Side chains at the interface of a minibinder and an FMN reductase-like protein

The target was an NADPH-dependent FMN reductase-like domain-containing protein from Pseudomonadota, or possibly one domain of it: MAEPAPRCLLVVWHSLTGATAAAVDALCAGAREQGGDGLQVRAVPARDAGAADVLACDALVLATPETLGSISGLMKDFLDRSYYPLLDQCPGLPLGLVVVAGSDGEPTVQQLGRVATGLRWRQVCAPLRLCTRAQSMQAILAPKQLSAQQQAQAHEWGATLGAGLVLGVF

The starting design was a minibinder of 67 residues: MPSLKGLSPKERRRQIRRRRLNDALVNGEYEDEEFAGMLEEAIEEEENPKAKEFFQLLLSITRRRMQ

The predicted pose of the binder on its target:
């Protein structure tokens, strides 16, 4: 029997200070390690992503910083441009949420949850919520960064999602 | 439960266990120790080798966090 085509994990992301980009890099590495040849991971900036990308994937990750208590502007732009084309088109699409925040992140997780419900996407694991407060309290002028522990968290979260897709559990 | 109708008692127990594991994974409601125990039990009884492999991965991740 020929091997099945690889599953596709799409990561739509936006980053303002680098911390969300670092989380995306780590989770993609974890997913690739567990998925191997059975998984294609596509990380696409929110500015460049659209409904066609979502319709072509087997699972979706939305990765955004929390800015001013909500989804970042470019992530919201992607969702606004994609809402109508995606309505009723991908029910049950496996979804993962990543939110990088200064101190909270929960308002943004809740906003993304409402979008997911409206598009009938299916969350398959707990949102990855990362807070960078310790970094900013130490910083004089340093950019925000993820700790090694937070990068390991993102890596493990991505590994779980990648494995679940390749093994057909999701 | 309507979604479990028609399953043998063994299959029904497996589906209930799977639902509990999925809820824990999606909601994060359990302590790591509790989740590890659920995974150990599921691994012992799981007949699908791909599902067992997934549970083993989750167990290894969970045990790392417990240290």
């Amino acid at each position: 029997m020929a091997e099945p085509a690889p599953r596709c994990l799409l990561v739509v992301w936006h980053s303002l200070t680098g911390a969300t980009a670092a989380a995306v890099d780590a989770l993609c590495a974890g997913a690739r390690e567990q998925g191997g040849d059975g998984l294609q991971v596509r990380a696409v900036p929110a500015r460049d992503a659209g409904a066609a990308d979502v319709l072509a994937c087997d699972a979706l990750v939305l990765a955004t910083p929390e800015t001013l208590g909500s989804i970042s502007g470019l992530m919201k732009d992607f969702l606004d441009r994609s809402y109508y084309p995606l309505l009723d088109q991908c029910p049950g699409l496996p979804l993962g949420l990543v939110v990088v925040a200064g101190s909270d992140g929960e308002p943004t997780v809740q906003q993304l949850g409402r979008v997911a419900t409206g598009l009938r996407w299916r969350q398959v694991c707990a949102p990855l919520r990362l807070c960078t407060r310790a970094q900013s309290m130490q910083a004089i002028l340093a950019p925000k960064q993820l700790s090694a522990q937070q990068q390991a968290q993102a890596h493990e979260w991505g590994a779980t999602l990648g494995a679940g897709l390749v093994l057909g559990v999701f | 439960m309507p979604s479990l109708k028609g399953l043998s008692p063994k299959e029904r127990r497996r589906q209930i266990r799977r639902r509990r594991l999925n809820d824990a994974l999606v909601n994060g409601e359990y302590e790591d120790e509790e989740f590890a125990g659920m995974l150990e039990e599921a691994i012992e009884e799981e007949e699908n080798p791909k599902a067992k492999e997934f549970f083993q991965l989750l167990l290894s991740i969970t045990r790392r966090r417990m240290q």

All structures and binding outcomes described here came from a model, and none was measured.

The starting site had two parts. On binder helix 1, Leu25 and Val26 lay against target Cys125 and Val124 and made backbone hydrogen bonds with target Ala126. On binder helix 3, Phe54 covered a mostly nonpolar target patch formed by Thr160, Ala163, Gly164, Leu167, Val169 and Phe170, while Leu57 and Ile61 reached the polar target residues Gln34 and Glu156. Each variant was made from the best design so far, and its substitutions were carried forward only if it proved superior.

1. The first variant had lysine in place of Val26, methionine in place of Lys50 and methionine in place of Ile61. The old residues rested on target Val124, Leu167 and Glu156, respectively. The combination was predicted to diminish binding. Both methionines kept the earlier partners, but Lys26 only grazed the target and lost the backbone hydrogen bond to its Ala126, a plausible source of the setback.

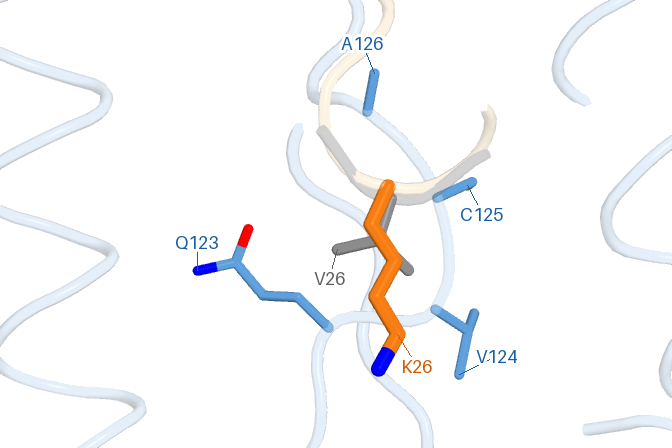
Lysine (orange, new) in place of binder Val26 (gray, old), with target Gln123, Val124, Cys125 and Ala126 in blue. Only one of the repeated predictions is pictured each time, with dashes for its possible hydrogen bonds; the text counts only contacts that most of the models share.

2. Histidine was put in place of Leu57, which leaned against target Gln34. This single substitution was far inferior by the score. The model could not place the binder reliably, so no new contacts could be read. A rigid, polar ring may have fitted poorly where an aliphatic side chain had been.

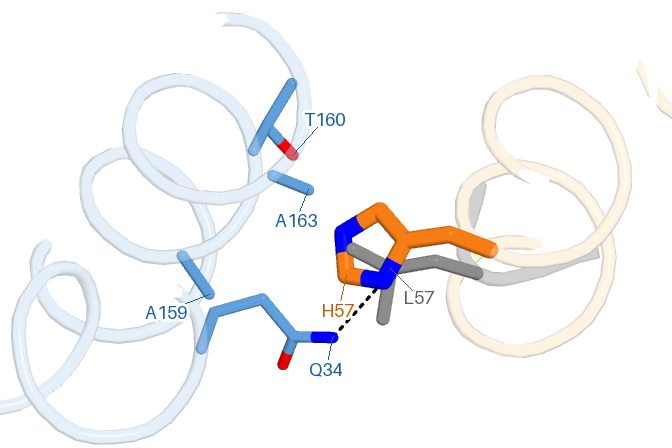
Histidine in place of Leu57, with target Gln34, Ala159, Thr160 and Ala163.

3. Leucine in place of Lys50, a neighbour of target Leu167, was paired with isoleucine in place of Phe54, which spanned the nonpolar patch. Predicted binding diminished sharply, and no dependable arrangement of the complex emerged. A shorter, branched isoleucine probably could not cover the same surface as a ring, although Leu50 may also have contributed.

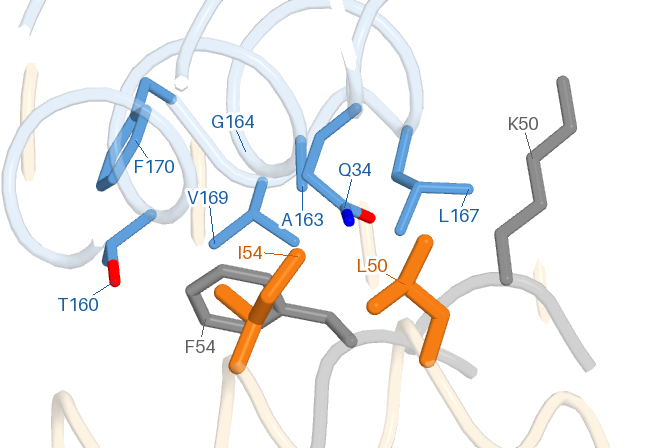
Isoleucine in place of Phe54 and leucine in place of Lys50, near target Ala163, Leu167 and Val169.

4. This variant carried tyrosine in place of Val26, arginine in place of Glu53 and lysine in place of Phe54. On the target, Val26 had held Val124 and Ala126, Glu53 had touched Leu167, and Phe54 had covered the patch. The result was inferior by the score. The binder sat differently, with Tyr26 on target Arg81 and Arg53 lacking a steady partner. Lys54 met target Leu55 and hydrogen-bonded to the backbone of target Gln89. The cost of burying a charge may have driven the binder off the patch.

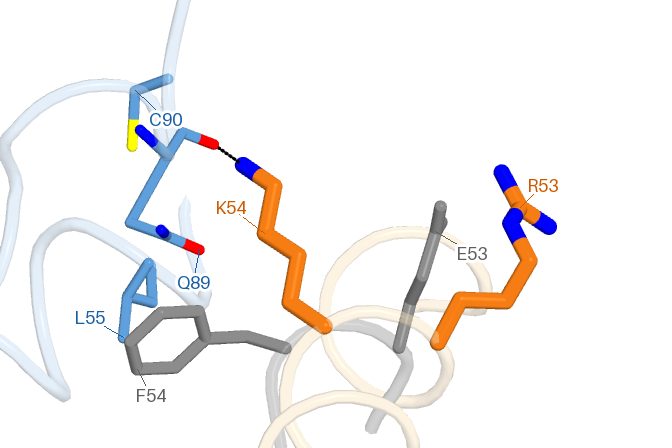
Lysine in place of Phe54 and arginine in place of Glu53, with the old binder laid onto the new pose near target Leu55, Gln89 and Cys90.

5. Methionine in place of Ile61, beside target Glu156, was tested alone. It was predicted to boost binding, and the variant became the best design so far. Met61 had the same partner, so the contacts did not explain the gain; its flexible, unbranched chain may have suited the helix better. In hindsight, the loss in variant 1 pointed to Lys26, Met50 or both.

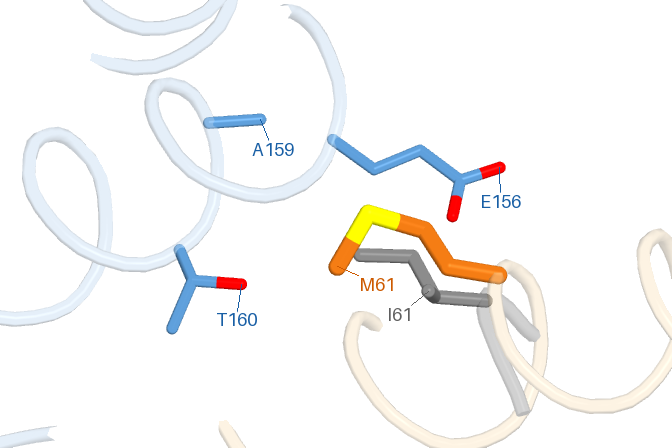
Methionine in place of Ile61, with target Glu156, Ala159 and Thr160.

6. Phenylalanine in place of Gly28 came with tyrosine in place of Met61 and asparagine in place of Arg65. Gly28, in a loop, had brushed target Ala126, while Met61 lay against target Glu156 and Arg65 formed a salt bridge with it. The variant was far inferior by the score, and its placement was uncertain. A stiffer loop, a bulky ring and a missing charge pair were all possible causes.

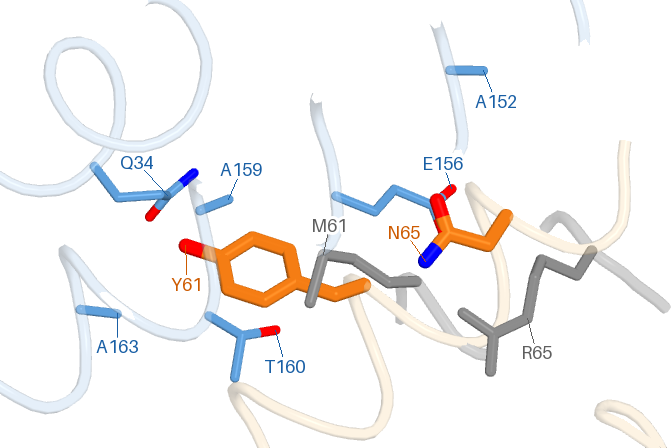
Tyrosine in place of Met61 and asparagine in place of Arg65, laid onto the earlier pose near target Ala152 and Glu156.

7. Leucine went in place of Phe54, over the nonpolar patch, and tyrosine in place of Leu57, next to target Gln34. Together they were predicted to diminish binding greatly. The model found no convincing fit, which suggested that a ring one helical turn along could not make up for the ring removed.

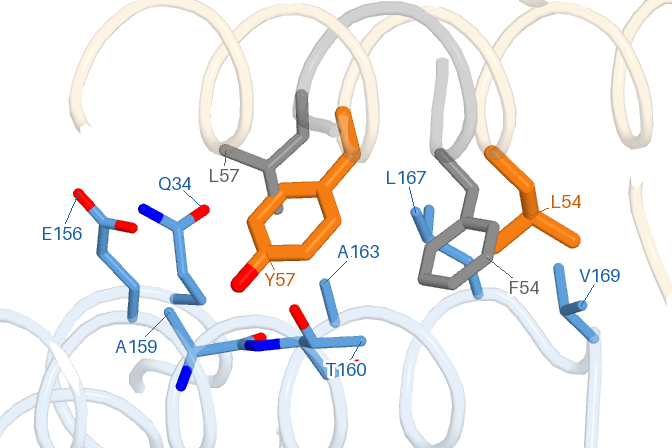
Leucine in place of Phe54 and tyrosine in place of Leu57, laid onto the earlier pose near target Gln34, Thr160 and Leu167.

8. Glutamate in place of Val26, whose backbone bonded to target Ala126, accompanied tyrosine in place of Phe54 on the patch. By the score, this pair was far inferior. Glu26 merely skimmed the target and lacked the hydrogen bond. Tyr54 stayed on the patch but lost target Leu167 and Phe170, and binder Lys50 also left that leucine. Both parts of the interface loosened, so neither substitution could be singled out.

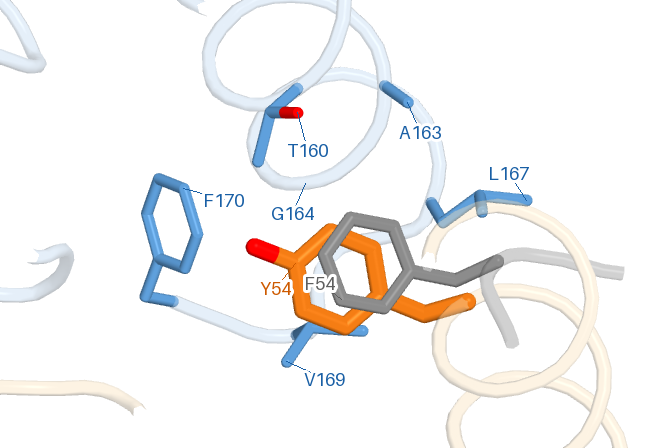
Tyrosine in place of Phe54, with target Thr160, Gly164, Leu167 and Phe170.

9. Helix 3 received isoleucine in place of Lys50, serine in place of Leu57 and tyrosine in place of Met61. The respective target partners had been Leu167, Gln34 and Glu156. Modelled binding diminished steeply, leaving no trustworthy structure to explain why. Tyr61 had now appeared in two large losses, though never alone.

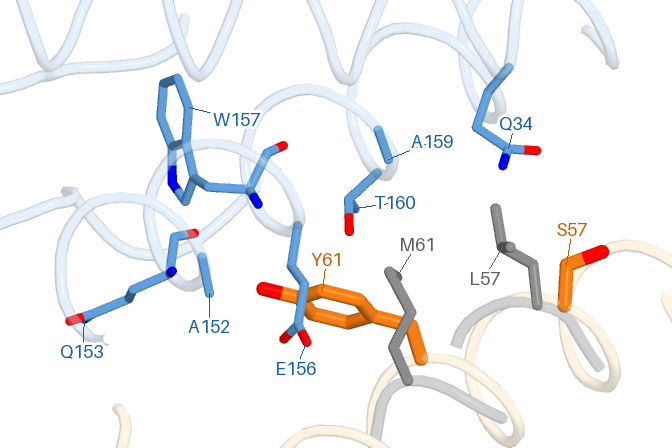
Tyrosine in place of Met61 and serine in place of Leu57, laid onto the earlier pose near target Gln34, Glu156 and Thr160.

10. Tyrosine in place of Leu57, the neighbour of target Gln34, was tried by itself and was far inferior by the score. The ring kept that contact and added target Ala159, Thr160 and Ala163, but binder Leu58 lost its hold on the same threonine. The larger side chain may have wedged the helices apart, so that touching more residues gave a poorer fit.

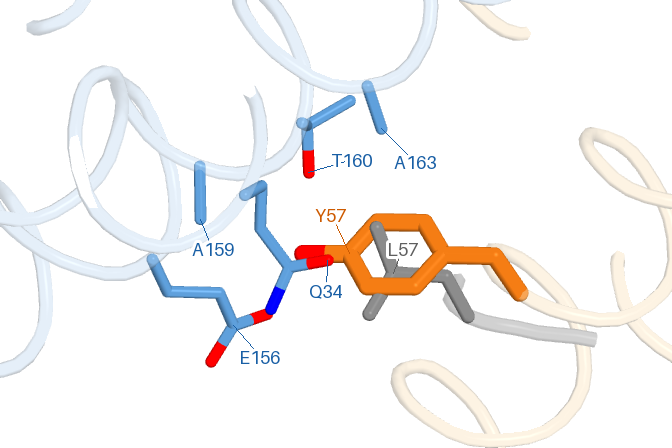
Tyrosine in place of Leu57, with target Gln34, Ala159, Thr160 and Ala163.

11. Lysine in place of Val26 was combined with isoleucine in place of Met38 and glutamine in place of Met61. Val26 had bonded to target Ala126 and Met61 had touched target Glu156, whereas Met38, on helix 2, had no lasting target contact. The set was predicted to diminish binding severely. No reliable complex was available to show the cause, although Lys26 had already been a suspect in variant 1.

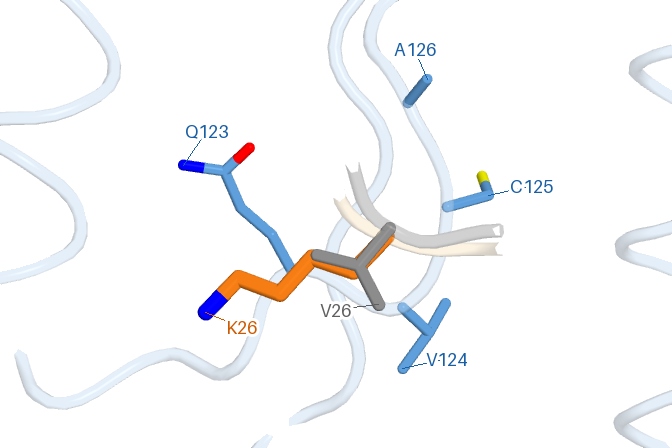
Lysine in place of Val26, beside target Gln123 through Ala126.

12. The next variant had leucine in place of Gln15, phenylalanine in place of Leu25 and tyrosine in place of Phe54. Gln15, on helix 1, had no steady target partner, Leu25 bonded to the backbone of target Ala126, and Phe54 covered the patch. The variant was superior by the score, and all three substitutions were carried forward. The binder shifted: Leu15 lightly met target Leu167, Gly168 and Val169, Phe25 made no steady target contact, and Tyr54 covered target Ala163, Gly164, Leu167 and Val169. Binder Pro2 reached target Arg7 and Gly168, and binder Arg19 hydrogen-bonded to that glycine's backbone. These gains apparently outweighed losing the bonds to target Ala126 and the earlier packing of binder Glu53 and Leu58, but no single substitution could take the credit.

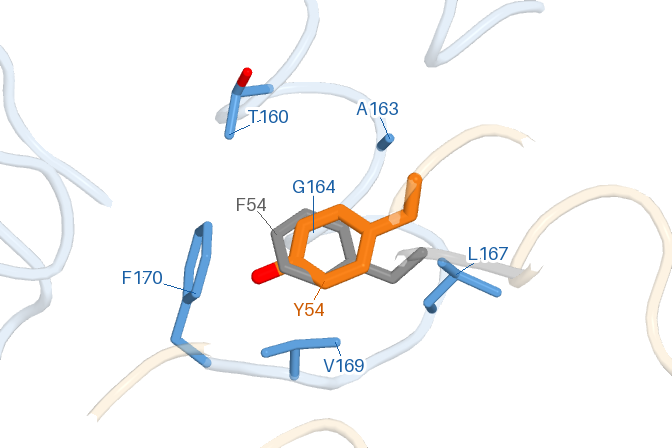
Tyrosine in place of Phe54, with target Ala163, Gly164, Leu167 and Val169.

13. Arginine was put in place of Glu53, which now only brushed target Gln34. Predicted binding was essentially unchanged, and Glu53 stayed. Arg53 made fuller contact with that glutamine, whose neutral amide could presumably accommodate a neighbour of either charge.

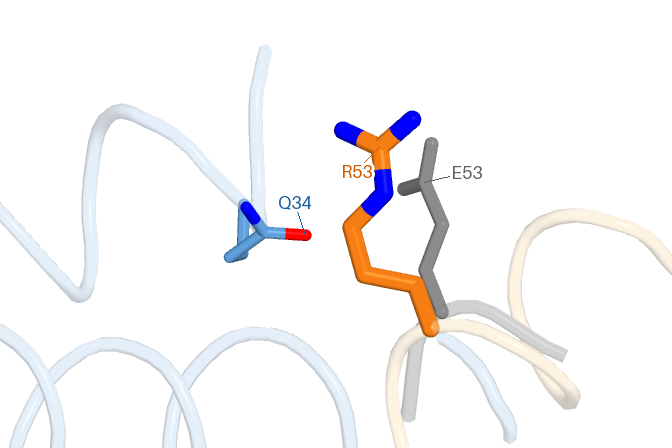
Arginine in place of Glu53, with target Gln34.

14. Alanine in place of Arg19 was joined by glutamate in place of Lys50. Arg19 had bonded to target Gly168 and rested on target Val169, while Lys50 lay along target Leu167. The pair was predicted to diminish binding greatly. Both new residues made only faint contact, binder Pro2 lost target Arg7 and Gly168, and binder Asn22 lost target Phe170. A new salt bridge from binder Asp23 to target Arg122 did not compensate. The two long side chains had probably helped hold the binder against this end of the patch.

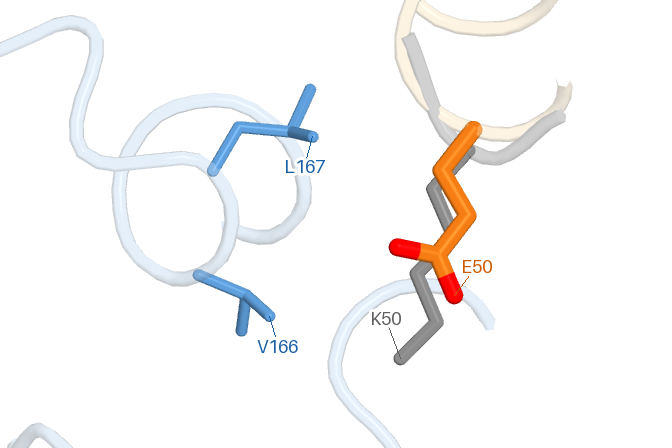
Glutamate in place of Lys50, with target Val166 and Leu167.

15. Serine went in place of Leu57, which touched target Gln34 and Ala159, and tyrosine in place of Arg64, which touched target Gln153 and formed a salt bridge with target Glu156. The variant was far inferior by the score. Ser57 hydrogen-bonded to target Thr160, which binder Tyr54 now also reached, but Tyr64 found no steady partner and binder Ser60 lost its bond to target Glu156. The new contacts seemed a poor exchange for leucine packing and the polar bonds around that glutamate.

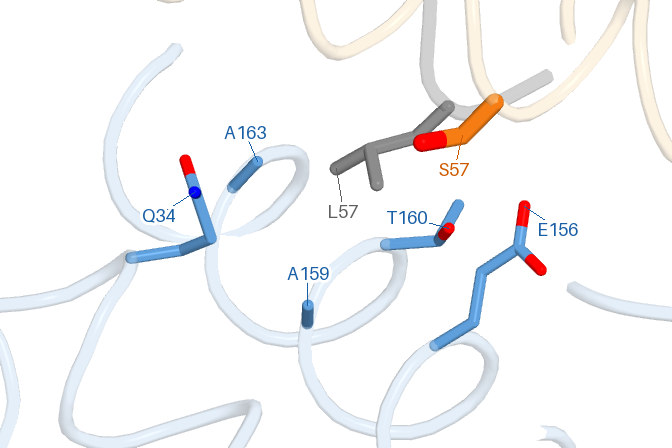
Serine in place of Leu57, with target Gln34, Glu156, Ala159 and Thr160.

16. This variant had phenylalanine in place of Tyr54, proline in place of Ser60 and lysine in place of Met61. Tyr54 had occupied the patch, Ser60 had bonded to target Glu156, and Met61 had lain across target Glu156 and Thr160. Predicted binding diminished drastically, and the binder's position was unresolved. Proline, which lacks the backbone NH needed within a helix, was a likely cause, though its effect was not isolated.

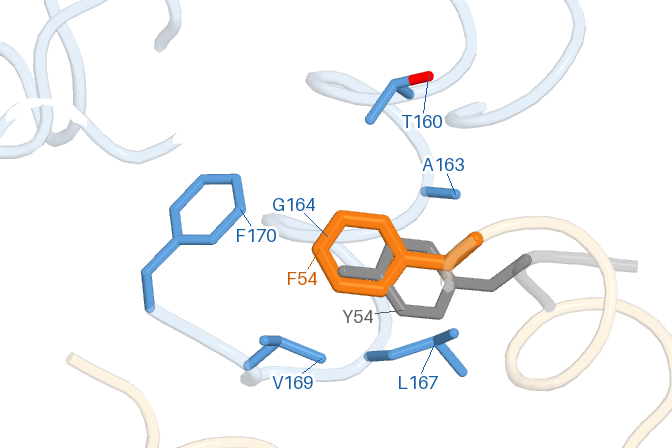
Phenylalanine in place of Tyr54, with target Thr160, Ala163, Leu167 and Val169.

17. Methionine was tried in place of Leu15, which lightly touched target Leu167, Gly168 and Val169. The two designs were about level by the score, so leucine remained. Met15 made the same glancing contacts, suggesting that this edge accepted either nonpolar shape.

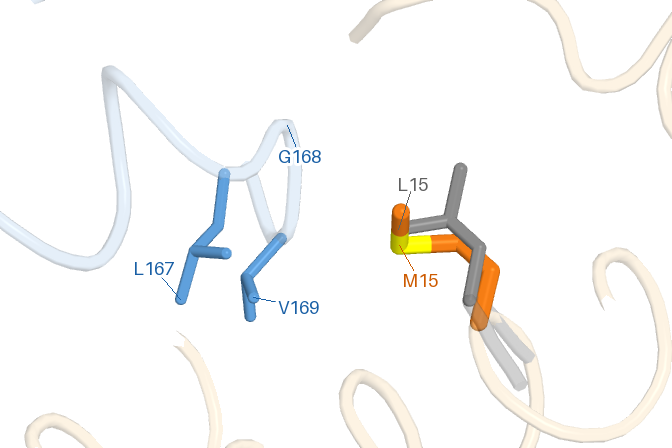
Methionine in place of Leu15, with target Leu167, Gly168 and Val169.

18. Methionine in place of Arg18, which grazed target Val169 from helix 1, was paired with phenylalanine in place of Tyr54 on the patch. The pair was predicted to boost binding and gave a new best design so far. Met18 settled against target Val169, Phe54 added target Thr160, and binder Pro2 gained target Phe170, although binder Ala51 lost target Leu167. Removing a charge and a hydroxyl plausibly suited this nonpolar surface, but their shares could not be separated.

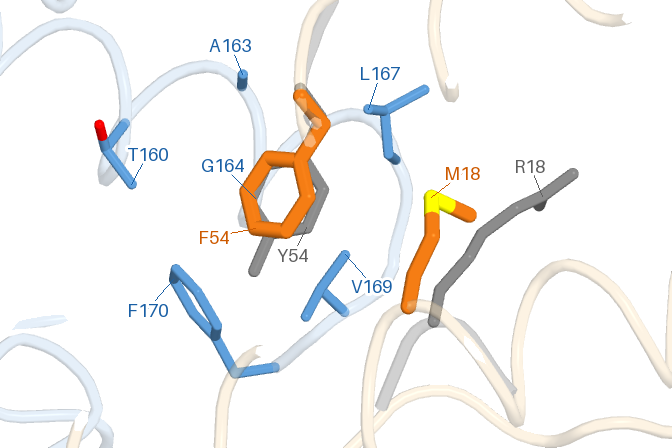
Phenylalanine in place of Tyr54 and methionine in place of Arg18, with target Thr160, Val169 and Phe170.

19. Glutamine in place of Met1 came with tyrosine in place of Asn22 and lysine in place of Ser60. Met1 had skimmed target Arg122, Val169 and Phe170. Asn22 had touched the latter two and bonded to the backbone of target Val124, and Ser60 had bonded to target Glu156. The variant was inferior by the score. Gln1 bonded to the backbone of target Val169, Tyr22 kept the old contacts and reached target Thr160, and Lys60 formed a salt bridge with target Glu156. Binder Met18 and Leu57 also gained contacts, but binder Val26, Lys50 and Phe54 lost target Val124, Leu167 and Thr160, respectively. Crowding by the new ring was one possible explanation.

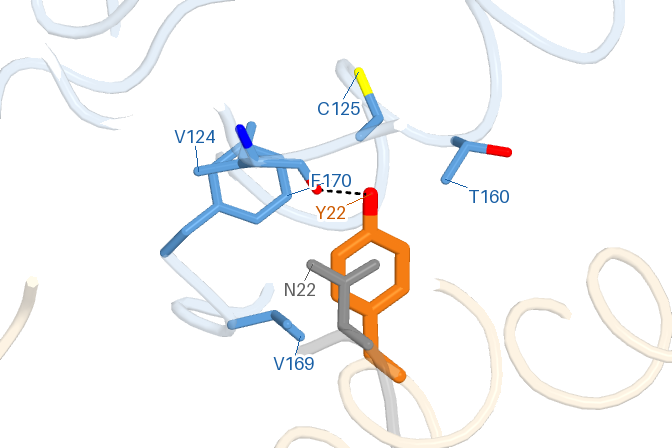
Tyrosine in place of Asn22, with target Val124, Thr160, Val169 and Phe170.

The best design overall was variant 18: MPSLKGLSPKERRRLIRMRRLNDAFVNGEYEDEEFAGMLEEAIEEEENPKAKEFFQLLLSMTRRRMQ

It differed from the start by Leu15, Met18, Phe25 and Met61, with Phe54 restored. It was far superior to the starting design by the score, and its interface was predicted with confidence.

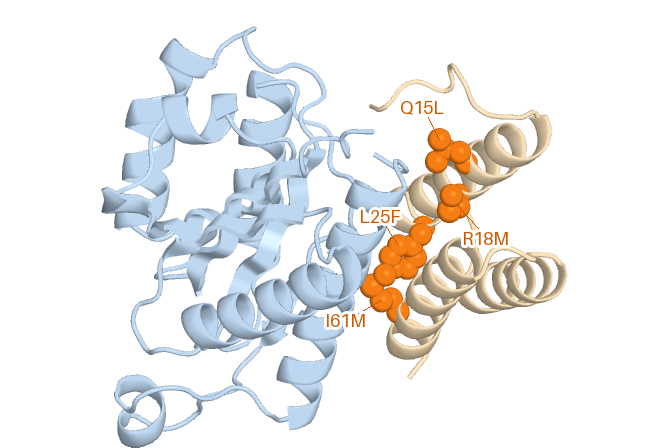
The final complex, with the target pale blue, the binder pale orange and the side chains that differ from the start as orange spheres.

The predictions favored nonpolar cover for the target patch between Thr160 and Phe170. At its centre they favored an aromatic ring at binder position 54, with phenylalanine in the best design and tyrosine tolerated in one setting. Binder Pro2, Leu15, Met18 and Lys50 surrounded it, while Leu57 and a flexible Met61 continued along the target helix. Polar binder residues secured the edges: Arg19 and Asn22 bonded to the target backbone, and Ser60 and Arg64 engaged target Glu156. Binder position 15 also accepted methionine, and position 53 either charge.

The clearest substitutions to avoid were histidine and tyrosine in place of Leu57, each predicted to be very costly alone. Less certainly, because they came in combinations, the predictions disfavored a charge at binder position 26, a nonaromatic residue at 54, proline within helix 3, polar replacements for Met61, and the loss of Arg19, Lys50 or Arg64.